# A nanobody against a bacterial SGNH/GDSL hydrolase

The starting design is a nanobody (VHH) whose CDR loops and framework both lie against a bacterial SGNH/GDSL hydrolase family protein.

Target sequence: DLIILQGTDDDWLHGYWAGVPIGTDKTDTKTFYGAFCSAIEVIRKNNPDSKILVMTATRQCPMSGTTIRRKDTDKNKLGLTLEDYVNAQIRACSELDVPVFDAYHTDYFKPYNPAFRKASMEDGLHPNEKGHEVIMY

Starting nanobody: QVQLQESGGGLVQAGGSLRLSCAASGSVSNIDFMGWYRQAPGKQREFVAISVFEYTMLAGSVKGRFTISRDNAKNTVYLQMNSLEPEDTAVYYCNVNVRARNYWGQGTQVTVSA

The two are predicted to dock like this:
Amino acid sequence: DLIILQGTDDDWLHGYWAGVPIGTDKTDTKTFYGAFCSAIEVIRKNNPDSKILVMTATRQCPMSGTTIRRKDTDKNKLGLTLEDYVNAQIRACSELDVPVFDAYHTDYFKPYNPAFRKASMEDGLHPNEKGHEVIMY
Amino acid sequence: QVQLQESGGGLVQAGGSLRLSCAASGSVSNIDFMGWYRQAPGKQREFVAISVFEYTMLAGSVKGRFTISRDNAKNTVYLQMNSLEPEDTAVYYCNVNVRARNYWGQGTQVTVSA
């Protein structure tokens, strides 16, 4: 089977924009880096026959009516953006030898584009392929 | 590092077919996945397809018309485009991911006339 580990904004916005420190040590589970690496280890242990693909968080600018409520370029209280967490996911995947689809930098989801937003907003993020399992993180 | 050679683009009438190829060379012993994006004039680049492990993912707009395949011995990815429509007109870019790094081709033009 294929397990897709889908990135979200949770660590960037954790604790009312306080954010989770990113870190650089895969064993330091008090940081995003360590927690993310630990999560992959648990998935591998519990699913030894499965393949893992990480998909990073996408660009985002959630709306309230016609007003943008926030942008992925906004800084949390640690001075970090969603992109900083995406880059950490990519670094962690390189260290762990896990394929990562960079949905952020490849503009897989285009929320700032009104035409794309109109066509896609109600679906959210959809890797619509059968034969895989998606885990949000 | 990684060099990408795209081919197969051109001009075709609506309803026609084209097959794009992209060969990766250089430091390619650990290709994670290969895929295709496209960019029409005045529009943002958009995802078309990826081939990762034994799996493929295609954009909804091309599902059923396009097929992605890969020859691992040649480090080459193909995009078979059938039932082409004028809306498929774009520069098509090969994307290769090696150890979490993305590499992009220079692009090949596909033009679908009415």

Numbering runs sequentially along each chain, without an antibody numbering scheme. All structures and shifts in binding described here come from computation, not experiment.

The binder's F33, Y37, F47 and I50 gather around target F101. In CDR2, V52, F53 and Y55 rest on the target's strand residues L2, K51 and L53, while M57 meets target P127. Binder D32 touches target P99, near the like charge of target D97. Each design modifies the parent sequence, meaning the best one so far.

## CDR1 and CDR2 against the strands and F101

Q: What does I50L do in CDR2?

A: The modelled interaction is about as strong as before, so I50 stays. Isoleucine lies against target F101, whereas leucine only grazes it and the binder shifts. That particular fit seems to matter little.

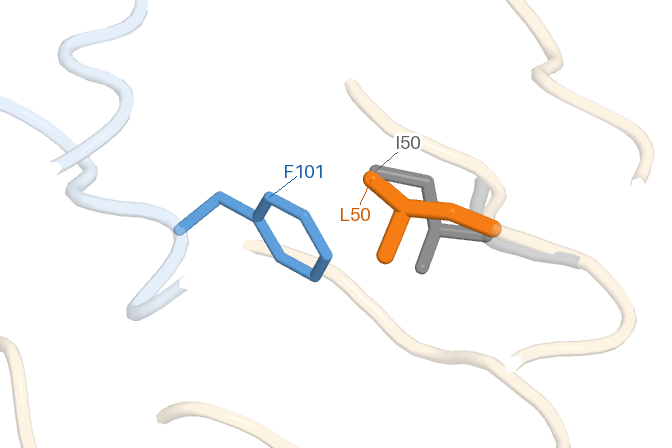
Binder I50L beside target F101, with the old side chain gray, the new one orange and target residues blue. Only one of the repeated predictions is pictured each time, with dashes for its possible hydrogen bonds; the text goes by what most predictions agree on, which may be fewer bonds.

Q: How does CDR2 take Y55R, T56N and M57Y together?

A: The modelled interaction gets far weaker, and no reliable arrangement of the complex emerges. In the parent sequence, Y55 touches target L2, M57 touches target P127, and T56 has no steady partner. Arginine may suit a leucine neighbour poorly, but no single change can be blamed.

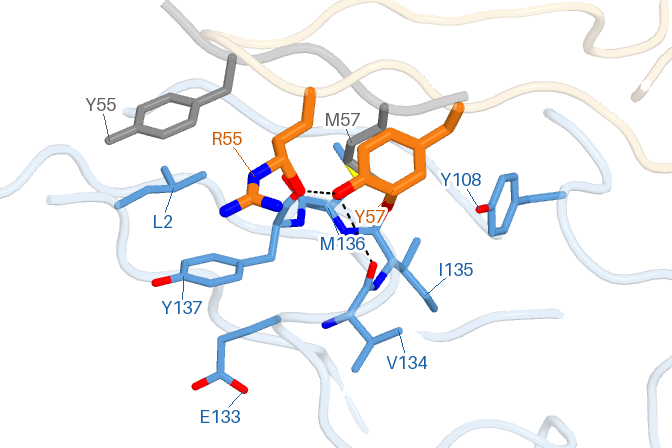
Binder M57Y and Y55R with target L2, Y108 and E133 through Y137.

Q: What follows from D32W and F33Y in CDR1, with A100V in CDR3?

A: Predicted binding is essentially unchanged, and none is kept. W32 removes the like-charge pairing and spreads over target S94 and D97 through V100. Y33 keeps phenylalanine's partners, and the new valine adds target I90. As the binder shifts, its R99 hydrogen-bonds to the backbone of target S94. More contact need not mean a better design.

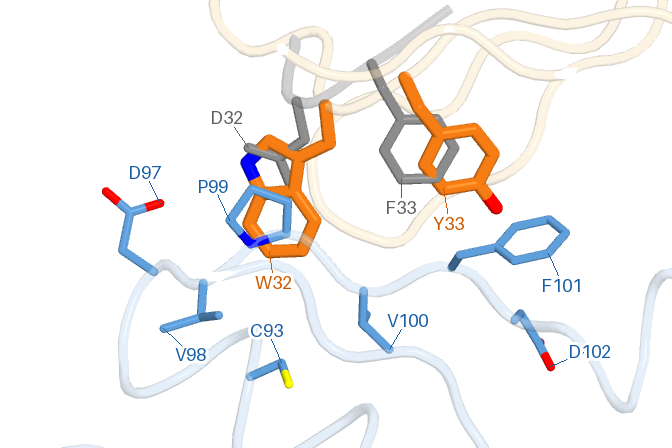
Binder D32W and F33Y with target C93 and D97 through D102.

Q: What is the effect of V52A in CDR2?

A: It is predicted to weaken binding greatly, leaving the binder without a dependable placement. Valine rests on target L53, so removing two methyl groups may leave a hydrophobic gap that the neighbours in this parent sequence cannot fill.

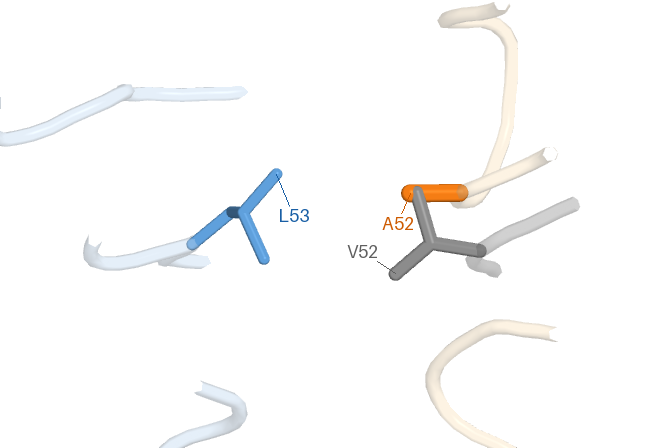
Binder V52A beside target L53.

Q: Next door, what does F53Y do?

A: The modelled interaction gets weaker, so F53 stays. Tyrosine keeps target L2 and K51 but loses P99. The binder moves: its F33 trades target F101 for L53 and P99, and its Y37 loses a hydrogen bond to target T106. The added hydroxyl may fit this largely nonpolar spot poorly.

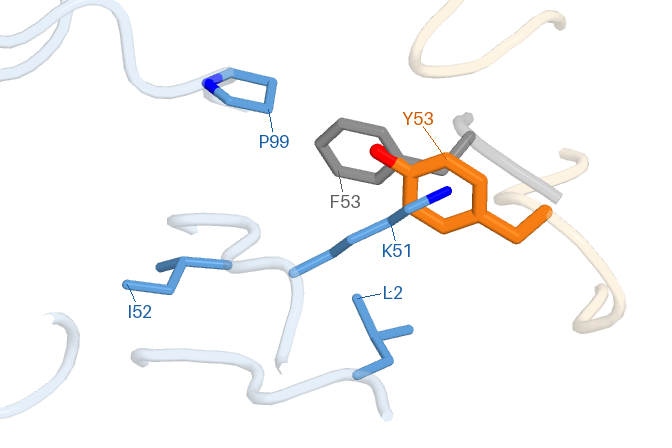
Binder F53Y with target L2, K51, I52 and P99.

## Around the target's V100 loop

Q: How does N97Q in CDR3 affect the interface?

A: It is predicted to strengthen binding, and this design becomes the parent sequence. Asparagine only brushes target V100. Glutamine, one methylene longer, lies against it and hydrogen-bonds to its backbone, so reach probably explains the gain.

Elsewhere, binder E46 forms a salt bridge with target K110, replacing Q44's contact, and binder M57 reaches target F101. Binder D32 is no longer close to target D97, though binder Y37 loses its hydrogen bond to target T106.

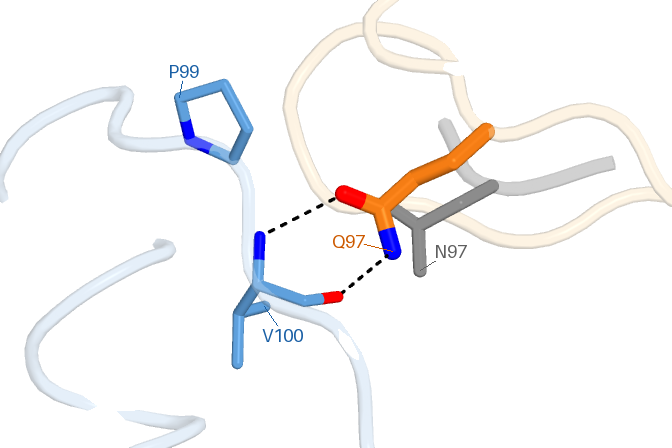
Binder N97Q with target P99 and V100.

Q: What comes of D32S, L58K and A100F, one in each CDR?

A: Predicted binding weakens sharply, with no trustworthy model of the complex. Beforehand, D32 touches target P99, A100 touches target S94, and L58 has no lasting contact. Phenylalanine might crowd the helix bearing S94, but the three effects cannot be separated.

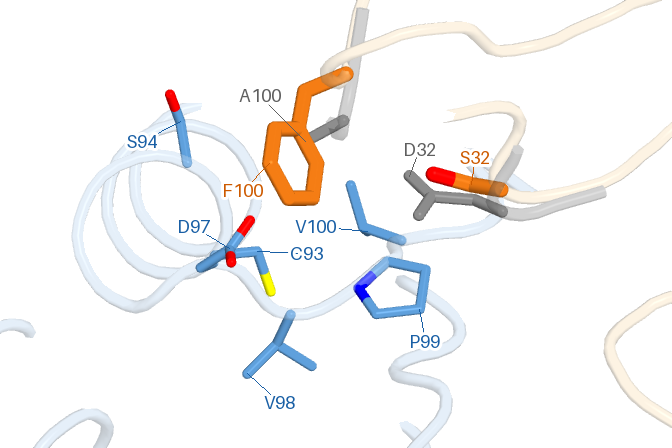
Binder A100F and D32S with target C93, S94 and D97 through V100.

Q: What does M57L do in CDR2?

A: The modelled strength holds about level, and the parent sequence stands. Methionine now touches target F101, Y108 and L125, and leucine keeps the last two. Either hydrophobic side chain appears adequate here.

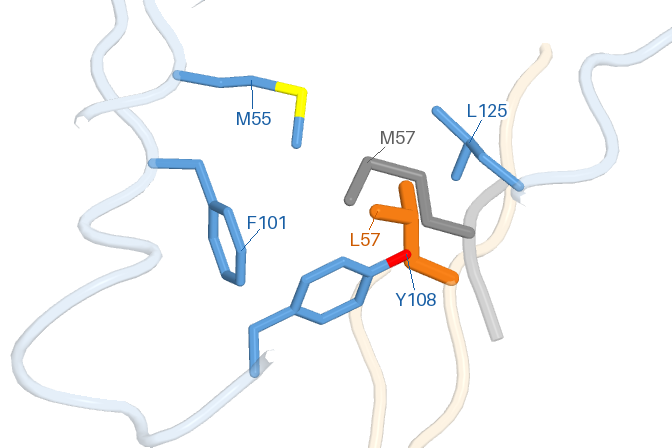
Binder M57L with target M55, F101, Y108 and L125.

## The edges of CDR2 and CDR1

Q: What happens with T56N alone?

A: Predicted binding hardly moves, so T56 remains. Threonine skims target H126 and N128. With asparagine, the binder shifts to touch target Y137 and form a backbone-to-backbone hydrogen bond with target I135. Meanwhile, binder Y55 leaves target P127 and binder M57 leaves target L125, perhaps cancelling any benefit.

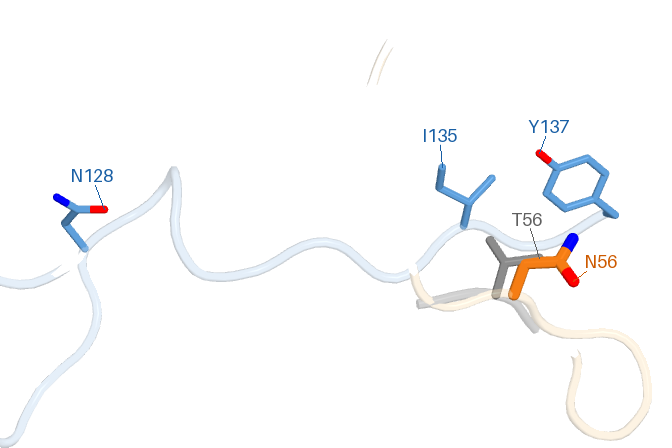
Binder T56N with target N128, I135 and Y137.

Q: How do F33L, T56L and R99S fare together?

A: They are predicted to weaken binding and are dropped. L33 keeps target F101 but loses V100, and S99 gives up arginine's faint contact with target D97. L56 makes the same contacts as asparagine did, while binder E54 gains a backbone hydrogen bond to target Y137. The shifted binder's M57 loses target F101 and L125. Thinner packing around V100 and F101 may be the cost, though no change is isolated.

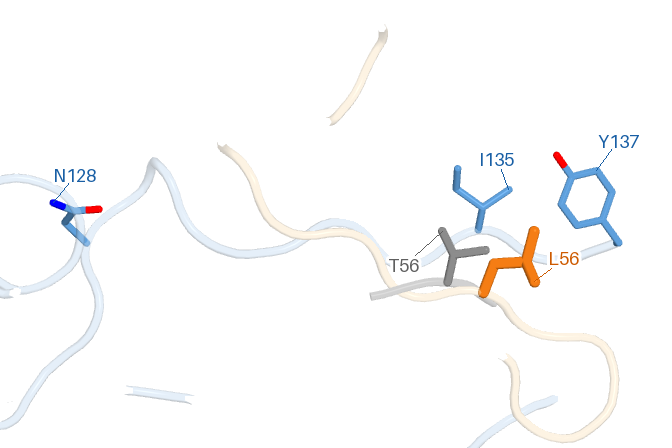
Binder T56L with target N128, I135 and Y137.

Q: What does D32E do in CDR1?

A: The modelled interaction becomes much weaker, and the binder finds no convincing position. Aspartate sits against target P99. The longer glutamate might bring its negative charge toward target D97, but there are no new contacts to confirm this.

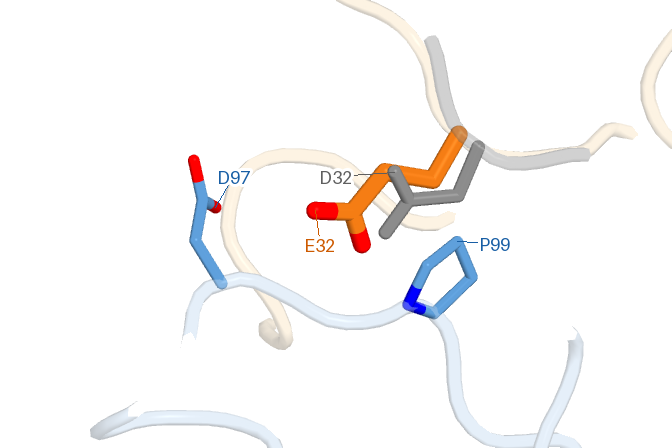
Binder D32E with target D97 and P99.

Q: What about F33L combined with V52L and T56R?

A: A large loss of binding is predicted, again without a reliable complex. The changes remove the ring lying on target V100 and F101, enlarge the residue facing target L53, and add a charge near target H126 and N128. Any of these could contribute.

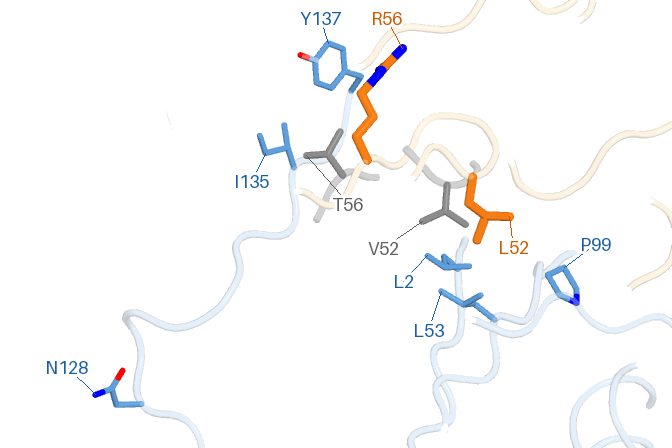
Binder T56R and V52L with target L2, L53, P99, N128, I135 and Y137.

## The hydrophobic face of CDR2

Q: What do F53W, M57L and A59S do together?

A: The modelled interaction gets stronger, and all three enter the parent sequence. Here F53 touches only target L2 and K51, and tryptophan's larger ring adds I52 and P99. L57 retains methionine's partners and adds target G124. Position 59 has no steady contact before or after. Since M57L alone made little difference, tryptophan is a plausible contributor, but it is never tested singly.

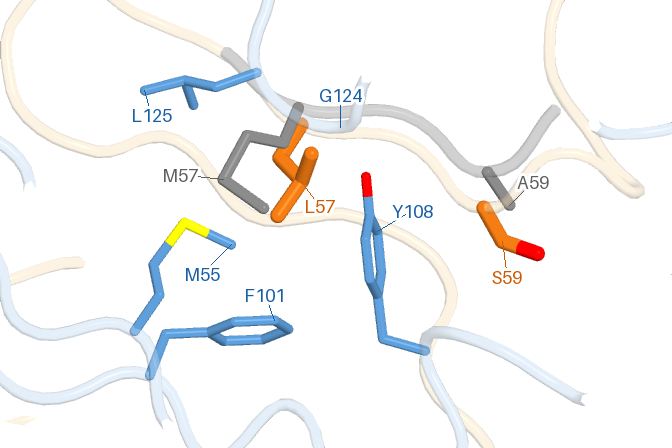
Binder M57L and A59S with target M55, F101, Y108, G124 and L125.

Q: What is the result of I50M?

A: Binding is predicted to weaken, so I50 stays. Methionine keeps target F101 and reaches target L53, but the binder shifts and its L57 loses target F101 and L125. Compact, branched isoleucine or leucine may leave the neighbouring packing less disturbed.

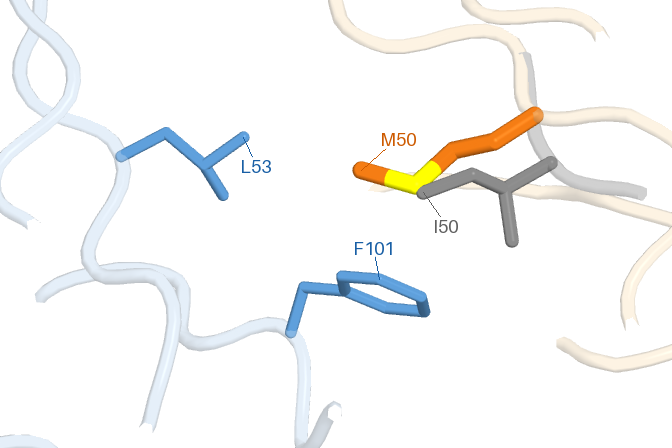
Binder I50M with target L53 and F101.

Q: What happens when F33Y, V52A and Y55F are combined?

A: They are predicted to strengthen binding, giving a new parent sequence. Y33 keeps target V100 and F101, adds L53, and hydrogen-bonds to V100's backbone. F55 gives up tyrosine's contact with target K130 and its hydrogen bond to G131's backbone. It keeps target L2 and P127 and gains I4, L53, M55 and H132, a mostly hydrophobic patch suited to a plain ring.

A52 only grazes target L2 and L53, and in the shifted complex binder W53 loses target I52 and binder L57 loses target L125. V52A alone was very costly in an earlier parent sequence. The two rings now covering L53 may compensate for it, although individual credit cannot be assigned.

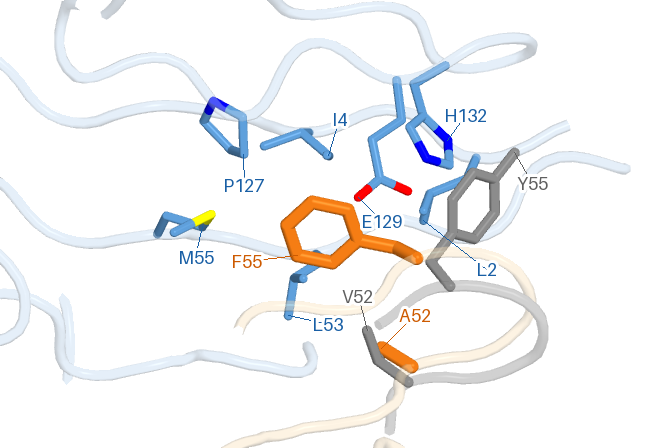
Binder Y55F and V52A with target L2, I4, L53, M55, P127, E129 and H132.

Q: What does T56S do?

A: The modelled interaction stays much the same, and T56 is retained. Neither side chain has a steady target partner, so the missing methyl group probably matters little.

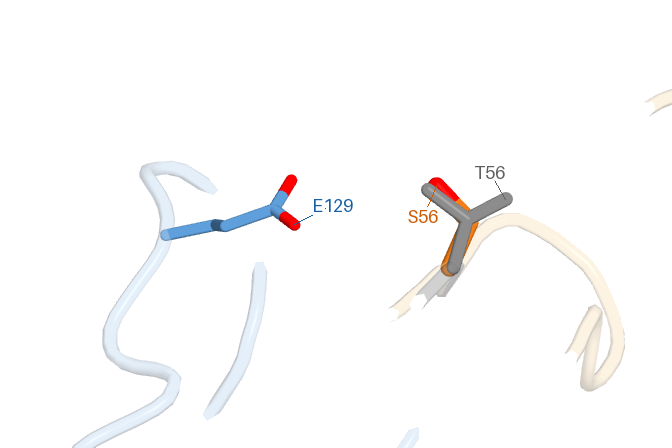
Binder T56S with target E129.

## The whole interface

The best design carries F33Y, V52A, F53W, Y55F, M57L, A59S and N97Q. Its predicted binding is far stronger than the starting design's, and its interface is modelled with moderate confidence.

Final nanobody: QVQLQESGGGLVQAGGSLRLSCAASGSVSNIDYMGWYRQAPGKQREFVAISAWEFTLLSGSVKGRFTISRDNAKNTVYLQMNSLEPEDTAVYYCNVQVRARNYWGQGTQVTVSA

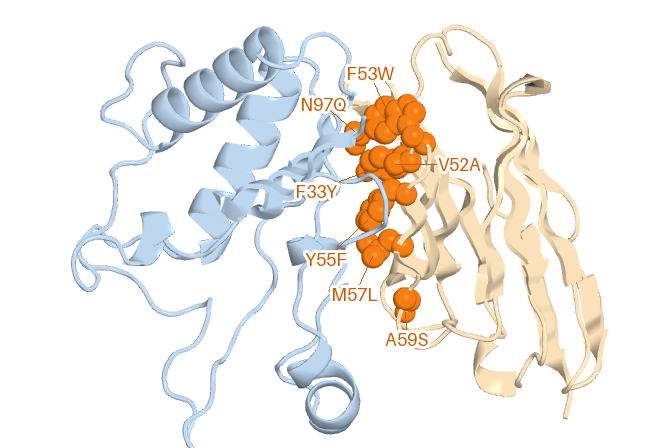
The final complex, with the target pale blue, the binder pale orange and side chains that differ from the start as orange spheres.

The predictions favor broad hydrophobic cover of the target's strands: tryptophan at binder position 53 over target L2, K51 and P99, and phenylalanine at 55 over the patch around target L53. Around target F101 and Y108, they favor binder F47, a branched side chain at 50, and leucine or methionine at 57. Target V100's backbone offers hydrogen bonds, taken up by binder Y33 and Q97. Glutamine at 97 is the only improvement traced to a single change.

Binder position 56 tolerates small polar residues without benefit. The models argue against glutamate at 32, methionine at 50, tyrosine at 53, and shrinking 52 unless other side chains cover target L53.